# Shaping a nanobody against a plant U-box domain

Our target is the U-box domain of U-box domain-containing protein 18 from Arabidopsis thaliana. The site is built mostly from two loops, with helical residues alongside.

Here is the target: LKVEDLLCPISLEIMTDPVVIETGHTYDRSSITKWFGSGNITCPITGKILTSTELVDNVSVRQVIRKHCKTNGIV

And here is the starting nanobody: EVQLVESGGGLVQAGGSLRLSCAASGFTDSYDQMGWYRQAPGKQRVVVASILSPDFPHYANSVKGRFTISRDNAKNTVYLQMNSLKPEDTAVYYCARLSHRGGRRYLSWGQGTQVTVSS

Co-folded model of the target and the binder:
């Protein structure tokens, strides 16, 4: 796995609370919530207008991030 | 592929200002995330600021209120205005671009530009 798969596409930081939106793309919860709270209803990566802003936990990405941080000594 | 070229680094006294520029060749997708990372000697490369659109920047806590990221898509250029510089801001600053193709993510880096803040 490459580090770019663990980055939030909004903040460029390693995600701590990865969530999936309608388009299937994963973001950090804090970043995508801020995006929606600013009046945006689009997927940041694709530009598609969303019909729902529901967030679903991305458990598998969270587990990968935990493993990556443990292996590399990142807290 | 995209090439990223940083400029604007240098030596400056604490409290001073610098403006970094990152020119992207071949950049055509306004949805690609761009930003600045920095790496101090012996430290890991960390994000400083990123920008998804002109109105949606993100900053590391250590630089909020002092640094401003901006983006000019017409010129394929991202800027980092650094004010109130401190010795702890001394690092090599790297422009970065995160793009998405075929369901995969690609992270590209520039060559880096040295910023040195003297006390």
């Amino acid at each position: 796995l490459k580090v770019e798969d663990l980055l939030c596409p909004i903040s460029l930081e390693i995600m701590t609370d990865p969530v999936v939106i309608e388009t299937g793309h994963t973001y950090d919860r804090s970043s995508i919530t801020k995006w929606f709270g600013s009046g945006n209803i689009t997927c940041p990566i694709t530009g598609k207008i969303l019909t729902s802003t529901e967030l679903v936990d991305n458990v598998s990405v969270r587990q990968v991030i935990r493993k990556h941080c443990k292996t590399n000594g990142i807290v | 592929e995209v090439q990223l070229v940083e400029s604007g680094g240098g030596l400056v006294q604490a409290g001073g200002s610098l403006r970094l520029s990152c020119a992207a060749s071949g950049f055509t997708d306004s949805y690609d995330q761009m930003g600045w990372y920095r790496q101090a000697p012996g430290k890991q490369r960390v994000v400083v600021a990123s920008i998804l659109s002109p109105d949606f920047p993100h900053y590391a806590n250590s630089v909020k209120g002092r640094f401003t990221i901006s983006r000019d898509n017409a010129k394929n250029t991202v800027y980092l205005q650094m004010n109130s510089l401190k010795p702890e801001d001394t690092a090599v600053y790297y422009c970065a671009r995160l793009s998405h193709r075929g369901g995969r993510r690609y992270l590209s880096w520039g060559q880096g530009t040295q910023v040195t803040v003297s006390s």

Numbering is sequential along each chain and follows no antibody scheme. On the target, one loop presents P9, I10, S11, L12 and E13, and the other runs from P44 to G47. Helices add E4, D5, K34 and W35.

The structures and binding outcomes we discuss are all predictions, with no experimental measurements behind them. Each variant is compared with the parent sequence, meaning the best design so far.

## 1. F56→N and R105→Y

Following F56→N in CDR2 and R105→Y in CDR3, the nanobody is predicted to bind more weakly. F56 rests against target I10, K34 and W35, which asparagine only grazes. Y105 still meets target E4 and P9 but loses arginine's hydrogen bonds to the backbone of E4, L7 and T26. Either loss could matter, and we keep neither mutation.

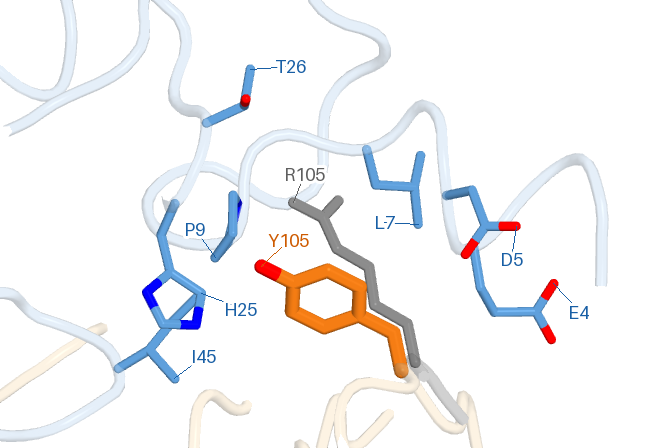
R105→Y, with the old side chain in gray, the new one in orange, and target residues including E4, L7, P9 and T26 in blue. Each close-up shows one of several predicted models, with close polar atoms joined by dashes; the text goes by what most predictions agree on, which may be fewer bonds.

## 2. S50→T

With the parent sequence as the baseline, S50→T lowers predicted affinity. This CDR2 serine hydrogen-bonds to the target backbone at I10 and S11. Threonine preserves those bonds, but binder H58 loses its contacts with target S11 and E13. Perhaps the extra methyl group shifts the local fit. Serine stays.

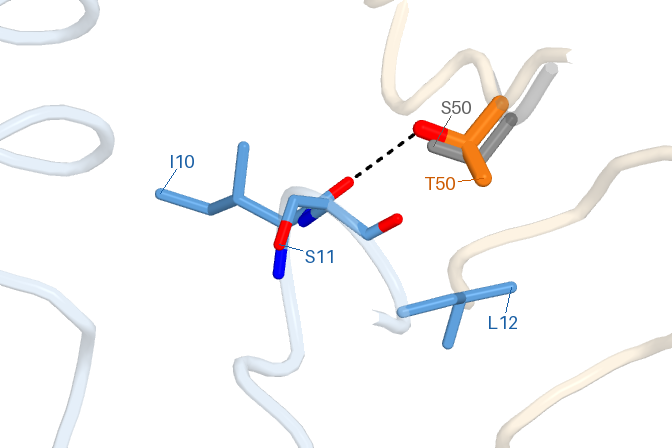
S50→T beside target I10, S11 and L12.

## 3. G35→M

For G35→M, the prediction is a large setback. This CDR1 glycine only brushes target L12, and with methionine there is no reliable model of the complex. A long side chain may simply have no room here, so glycine remains.

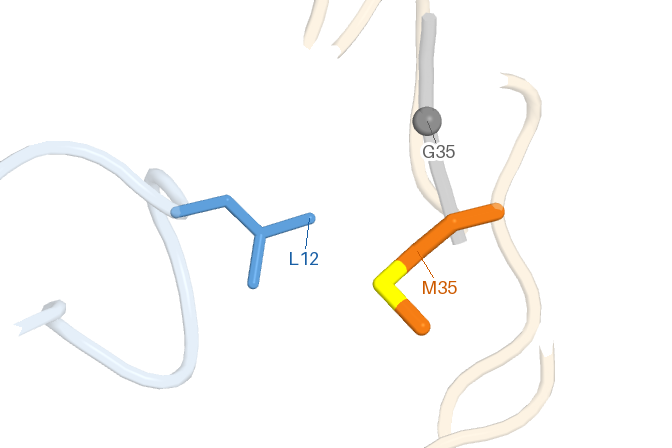
G35→M with target L12.

## 4. S50→Q and R105→N

Following S50→Q and R105→N, modelled binding is far weaker. Both original residues hydrogen-bond to the target backbone. Their amide replacements could do so in principle, but they differ in reach. The binding geometry becomes uncertain, so we cannot divide the blame, and both are dropped.

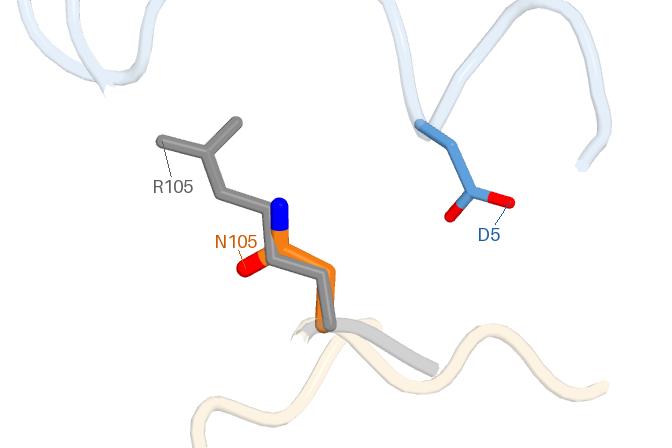
R105→N near target D5, with the old binder laid onto the new pose.

## 5. S50→V

Relative to the parent sequence, S50→V reduces computed affinity. Valine is about the size of threonine but has no hydroxyl to offer the backbone of target I10 and S11. That is a plausible cost, although the pose is too uncertain to confirm it. We retain serine.

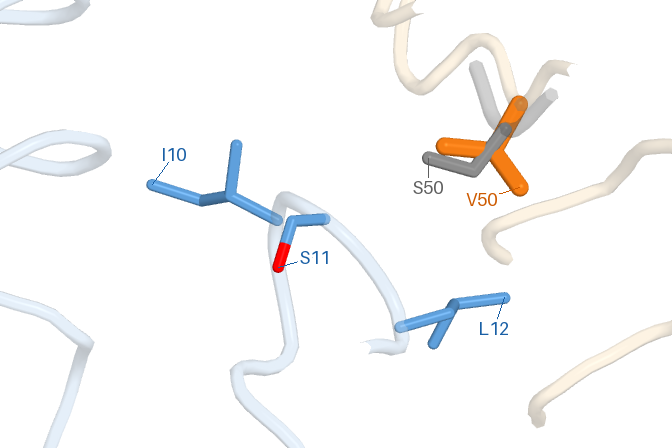
S50→V alongside target I10, S11 and L12.

## 6. S50→L

In summary, S50→L is a large predicted setback and is discarded. Leucine removes the hydroxyl and adds still more bulk beside target L12, and no dependable pose emerges. The series suggests that this position needs both small size and hydrogen bonding.

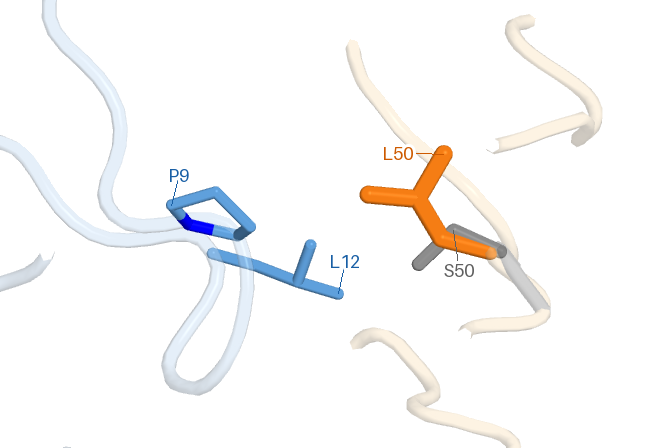
S50→L near target P9 and L12, with the old binder superimposed on the new pose.

## 7. L52→F

After L52→F in CDR2, the nanobody is expected to bind about as strongly as before. Both hydrophobic side chains lie against target W35 and P44, while other contacts come and go around them. The ring brings no evident advantage, and the parent sequence keeps leucine.

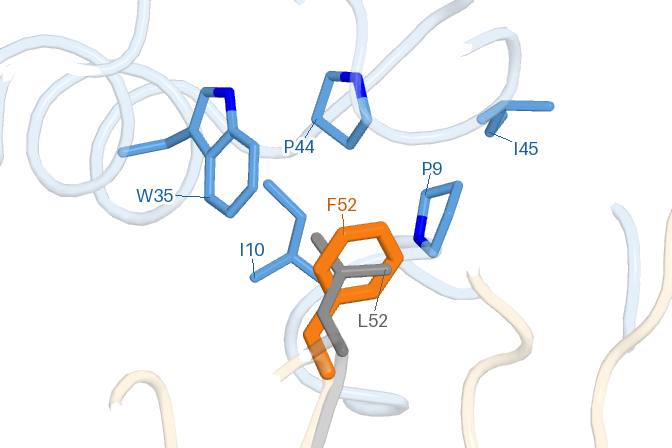
L52→F among target residues including I10, W35 and P44.

## 8. Y31→R

Against the parent sequence, Y31→R raises predicted affinity slightly. In CDR1, tyrosine leans on target G47. Arginine instead lies along T46 and hydrogen-bonds to its backbone. A flexible hydrogen-bond donor suits a loop's exposed carbonyls, which may explain the gain. We carry R31 forward.

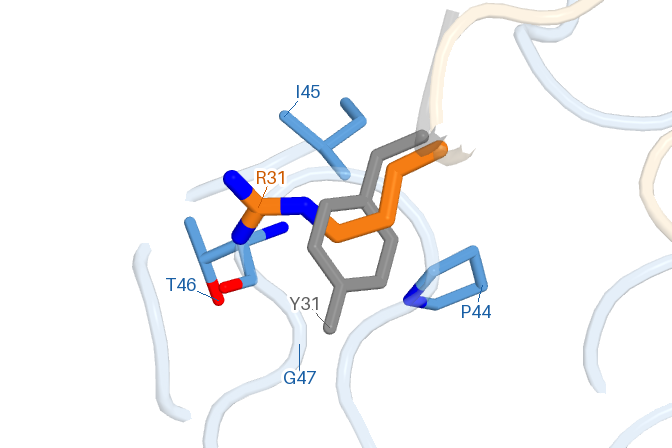
Y31→R beside target P44, I45, T46 and G47.

## 9. F56→Q

The computed verdict on F56→Q is a large setback. The ring that covers target I10, K34 and W35 is gone, and the nanobody can no longer be placed with confidence. A polar amide is probably a poor partner for this largely nonpolar patch. Phenylalanine stays.

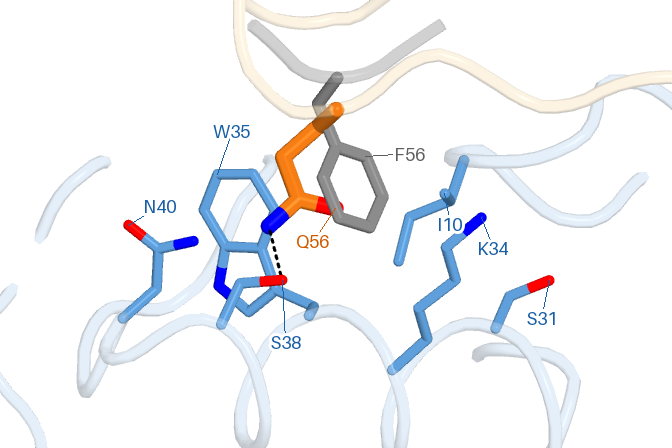
F56→Q with target residues including I10, K34 and W35.

## 10. M34→W and F56→Y

Following M34→W and F56→Y, predicted binding is about as strong as before. Binder position 34, in CDR1, hardly reaches target L12 with either side chain. Y56 keeps ring contacts with target I10 and W35 and adds a hydrogen bond to the W35 backbone, while binder H58 loses its bond to target E13. Neither mutation is adopted.

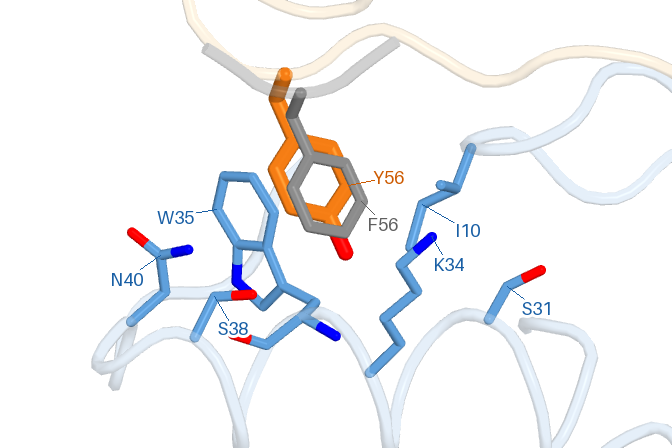
F56→Y facing target I10, K34, W35 and their neighbors.

## 11. M34→S and R105→Q

With the parent sequence as the baseline, M34→S with R105→Q slightly raises modelled affinity. Binder S34 remains at the margin of the interface. Q105 preserves the hydrogen bonds to the target backbone at E4 and L7, gives up T26, and bonds to D5 through its own backbone. Next door, binder R104 gains a salt bridge to target D5. The contacts point toward CDR3, but this variant cannot separate the mutations. Both go forward.

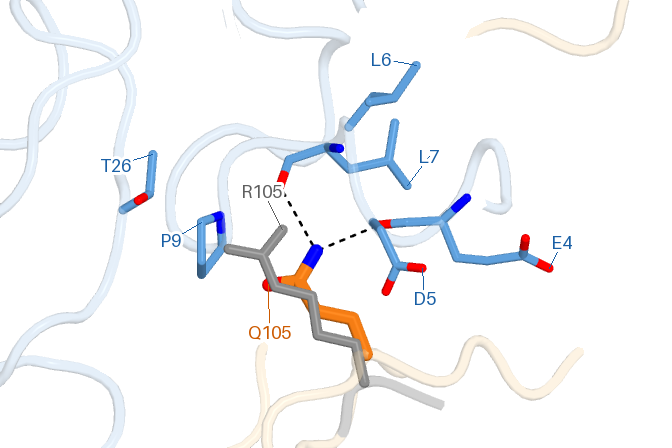
R105→Q near target residues including E4, D5, L7 and T26.

## 12. S50→H and F56→G

Taken together, S50→H and F56→G are a large predicted setback. Histidine puts a ring where serine nestles against the target backbone, and glycine removes the side chain covering target I10 and W35. Either could be disruptive, but we have no trustworthy pose to inspect. The parent sequence stands.

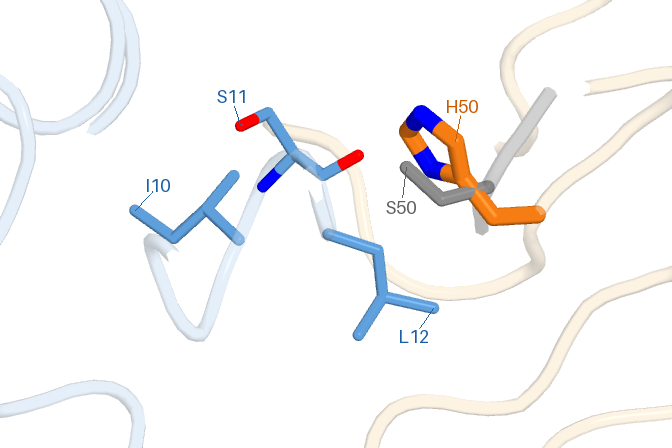
S50→H next to target I10, S11 and L12.

## 13. S34→L and R104→K

After S34→L and R104→K, expected binding is essentially unchanged. Binder L34 only skims target L12, as serine does. K104 keeps the positive charge but loses the salt bridge to target D5, suggesting that this bridge is dispensable. We stay with S34 and R104.

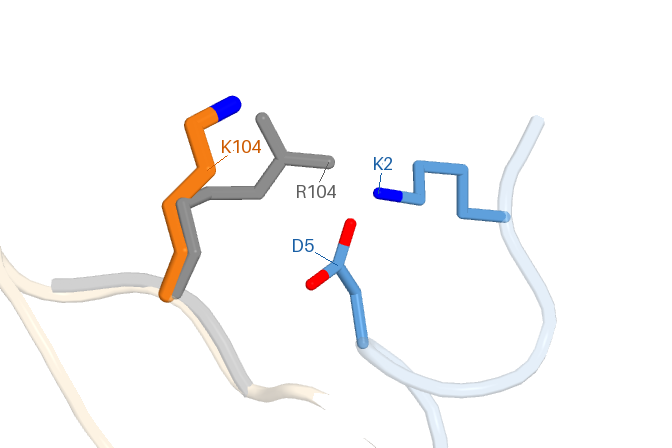
R104→K with target K2 and D5.

## 14. F56→W

Compared with the parent sequence, F56→W keeps predicted affinity near baseline. Tryptophan still covers target K34 and W35, trading I10 for S38. The patch appears to accept different aromatic rings without rewarding a larger one, and F56 is retained.

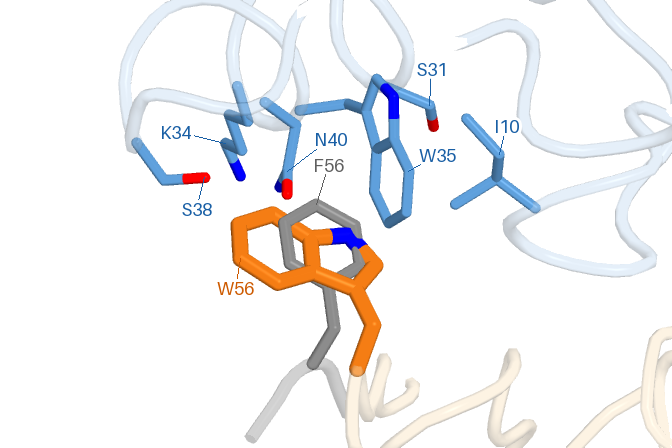
F56→W among target residues including I10, K34, W35 and S38.

## 15. Q33→A and H58→N

For Q33→A with H58→N, the prediction is a large improvement. In CDR1, alanine keeps contact with target L12 but gives up P9 and a hydrogen bond to the I10 backbone. In CDR2, position 58 exchanges contact with target S11 for a hydrogen bond to target K34. The backbone of binder L107 also gains a bond to target E4.

Smaller side chains may let the surfaces settle together more comfortably, though the contacts do not readily explain so large a gain. Both mutations join the parent sequence, and neither can take sole credit.

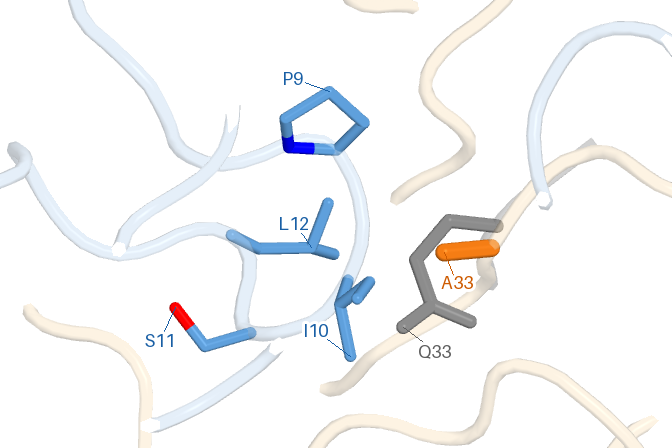
Q33→A beside target P9, I10, S11 and L12.

## 16. F56→I and L98→W

Following F56→I and L98→W, the nanobody is predicted to bind far more weakly. Isoleucine is hydrophobic but has no flat ring to lay against target W35. In CDR3, tryptophan may crowd the space where L98 meets target L7 and L12. Without a credible pose these remain guesses, and we keep neither mutation.

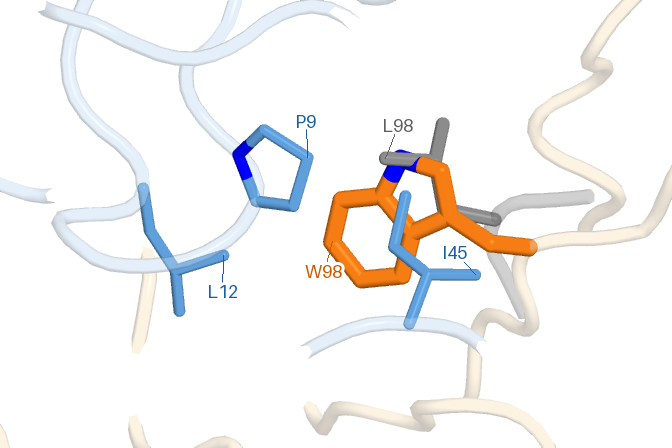
L98→W near target P9, L12 and I45, with the old binder overlaid on the new pose.

## 17. L52→I

Relative to the parent sequence, L52→I raises computed affinity. Both isomers touch target I10, W35 and P44. Elsewhere, binder R31 gains contact with target I45, and binder N58 loses its bond to target K34. Branching closer to the backbone may fit the patch better, but the contacts alone do not show why. I52 goes forward.

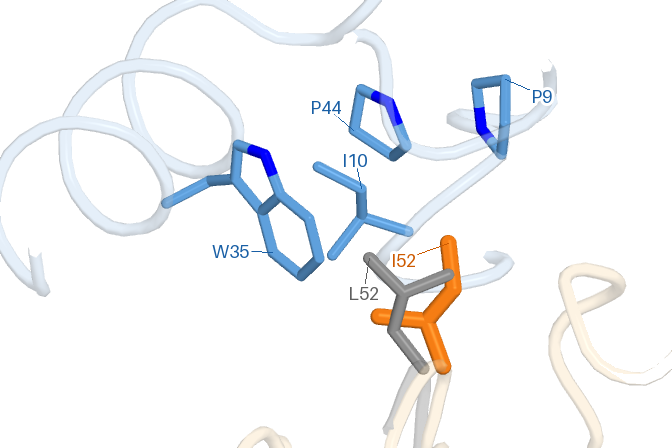
L52→I with target P9, I10, W35 and P44.

## 18. N58→S

In summary, N58→S is predicted to be neutral. In this parent sequence, asparagine only grazes target I10 and K34, and serine makes no lasting contact. There seems to be little to lose here. N58 stays.

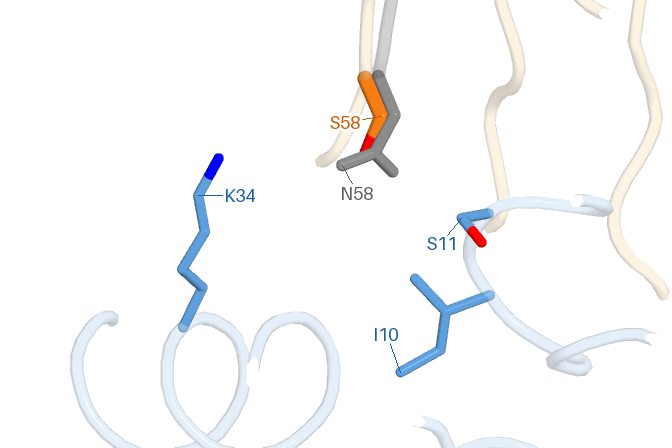
N58→S near target I10, S11 and K34.

## 19. Q105→R

Following Q105→R, modelled binding is weaker. Arginine regains its bond to the target T26 backbone and its packing against E4 and P9. However, the bond to target D5 disappears, as does the one from binder S50 to target I10. The longer side chain may disturb the wider fit. We keep glutamine, and this isolated reversal suggests that it contributes to the gain in variant 11.

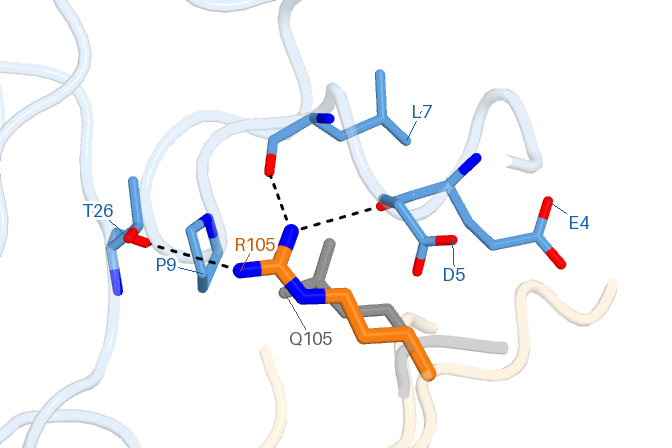
Q105→R alongside target E4, D5, L7, P9 and T26.

## What this target wants from a binder

The best design overall is variant 17, which carries Y31→R, Q33→A, M34→S, L52→I, H58→N and R105→Q. It is predicted to bind far better than the start, and its interface is modelled with confidence.

Here is its sequence: EVQLVESGGGLVQAGGSLRLSCAASGFTDSRDASGWYRQAPGKQRVVVASIISPDFPNYANSVKGRFTISRDNAKNTVYLQMNSLKPEDTAVYYCARLSHRGGRQYLSWGQGTQVTVSS

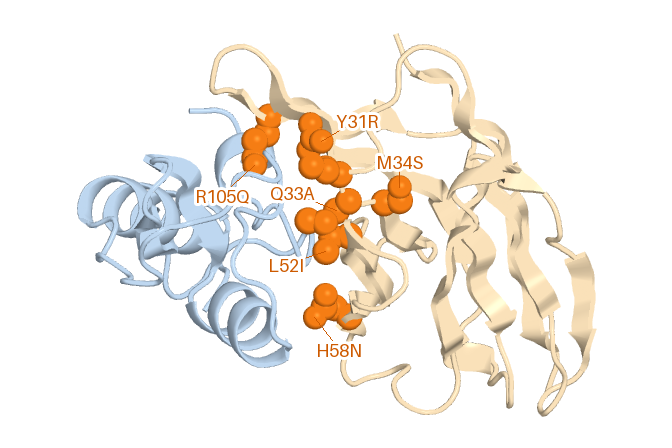
The final complex, with the target in pale blue, the binder in pale orange, and side chains that differ from the start as orange spheres.

The predictions favor a close fit around the target's I10–L12 stretch. Binder S50 and framework Y37 hydrogen-bond to its backbone, while binder A33, V47 and L98 gather around target L12. The patch around target W35 prefers isoleucine at binder position 52 and an aromatic ring at 56.

On the flanks, the models favor hydrogen bonds to the target backbone, from binder R31 to the I45–T46 loop and from Q105 to E4 and L7. Binder H100 and L107 add packing nearby. A33 and N58 are favored as a pair, although serine does about as well at 58. Binder position 34 appears permissive, and 104 appears to accept lysine.

The predictions argue against enlarging binder S50, putting bulk at G35, removing the ring at 56 or restoring arginine at 105. Tryptophan at 98 is suspect, though untested alone. For this target, how well a side chain fits appears to matter more than how many contacts it makes.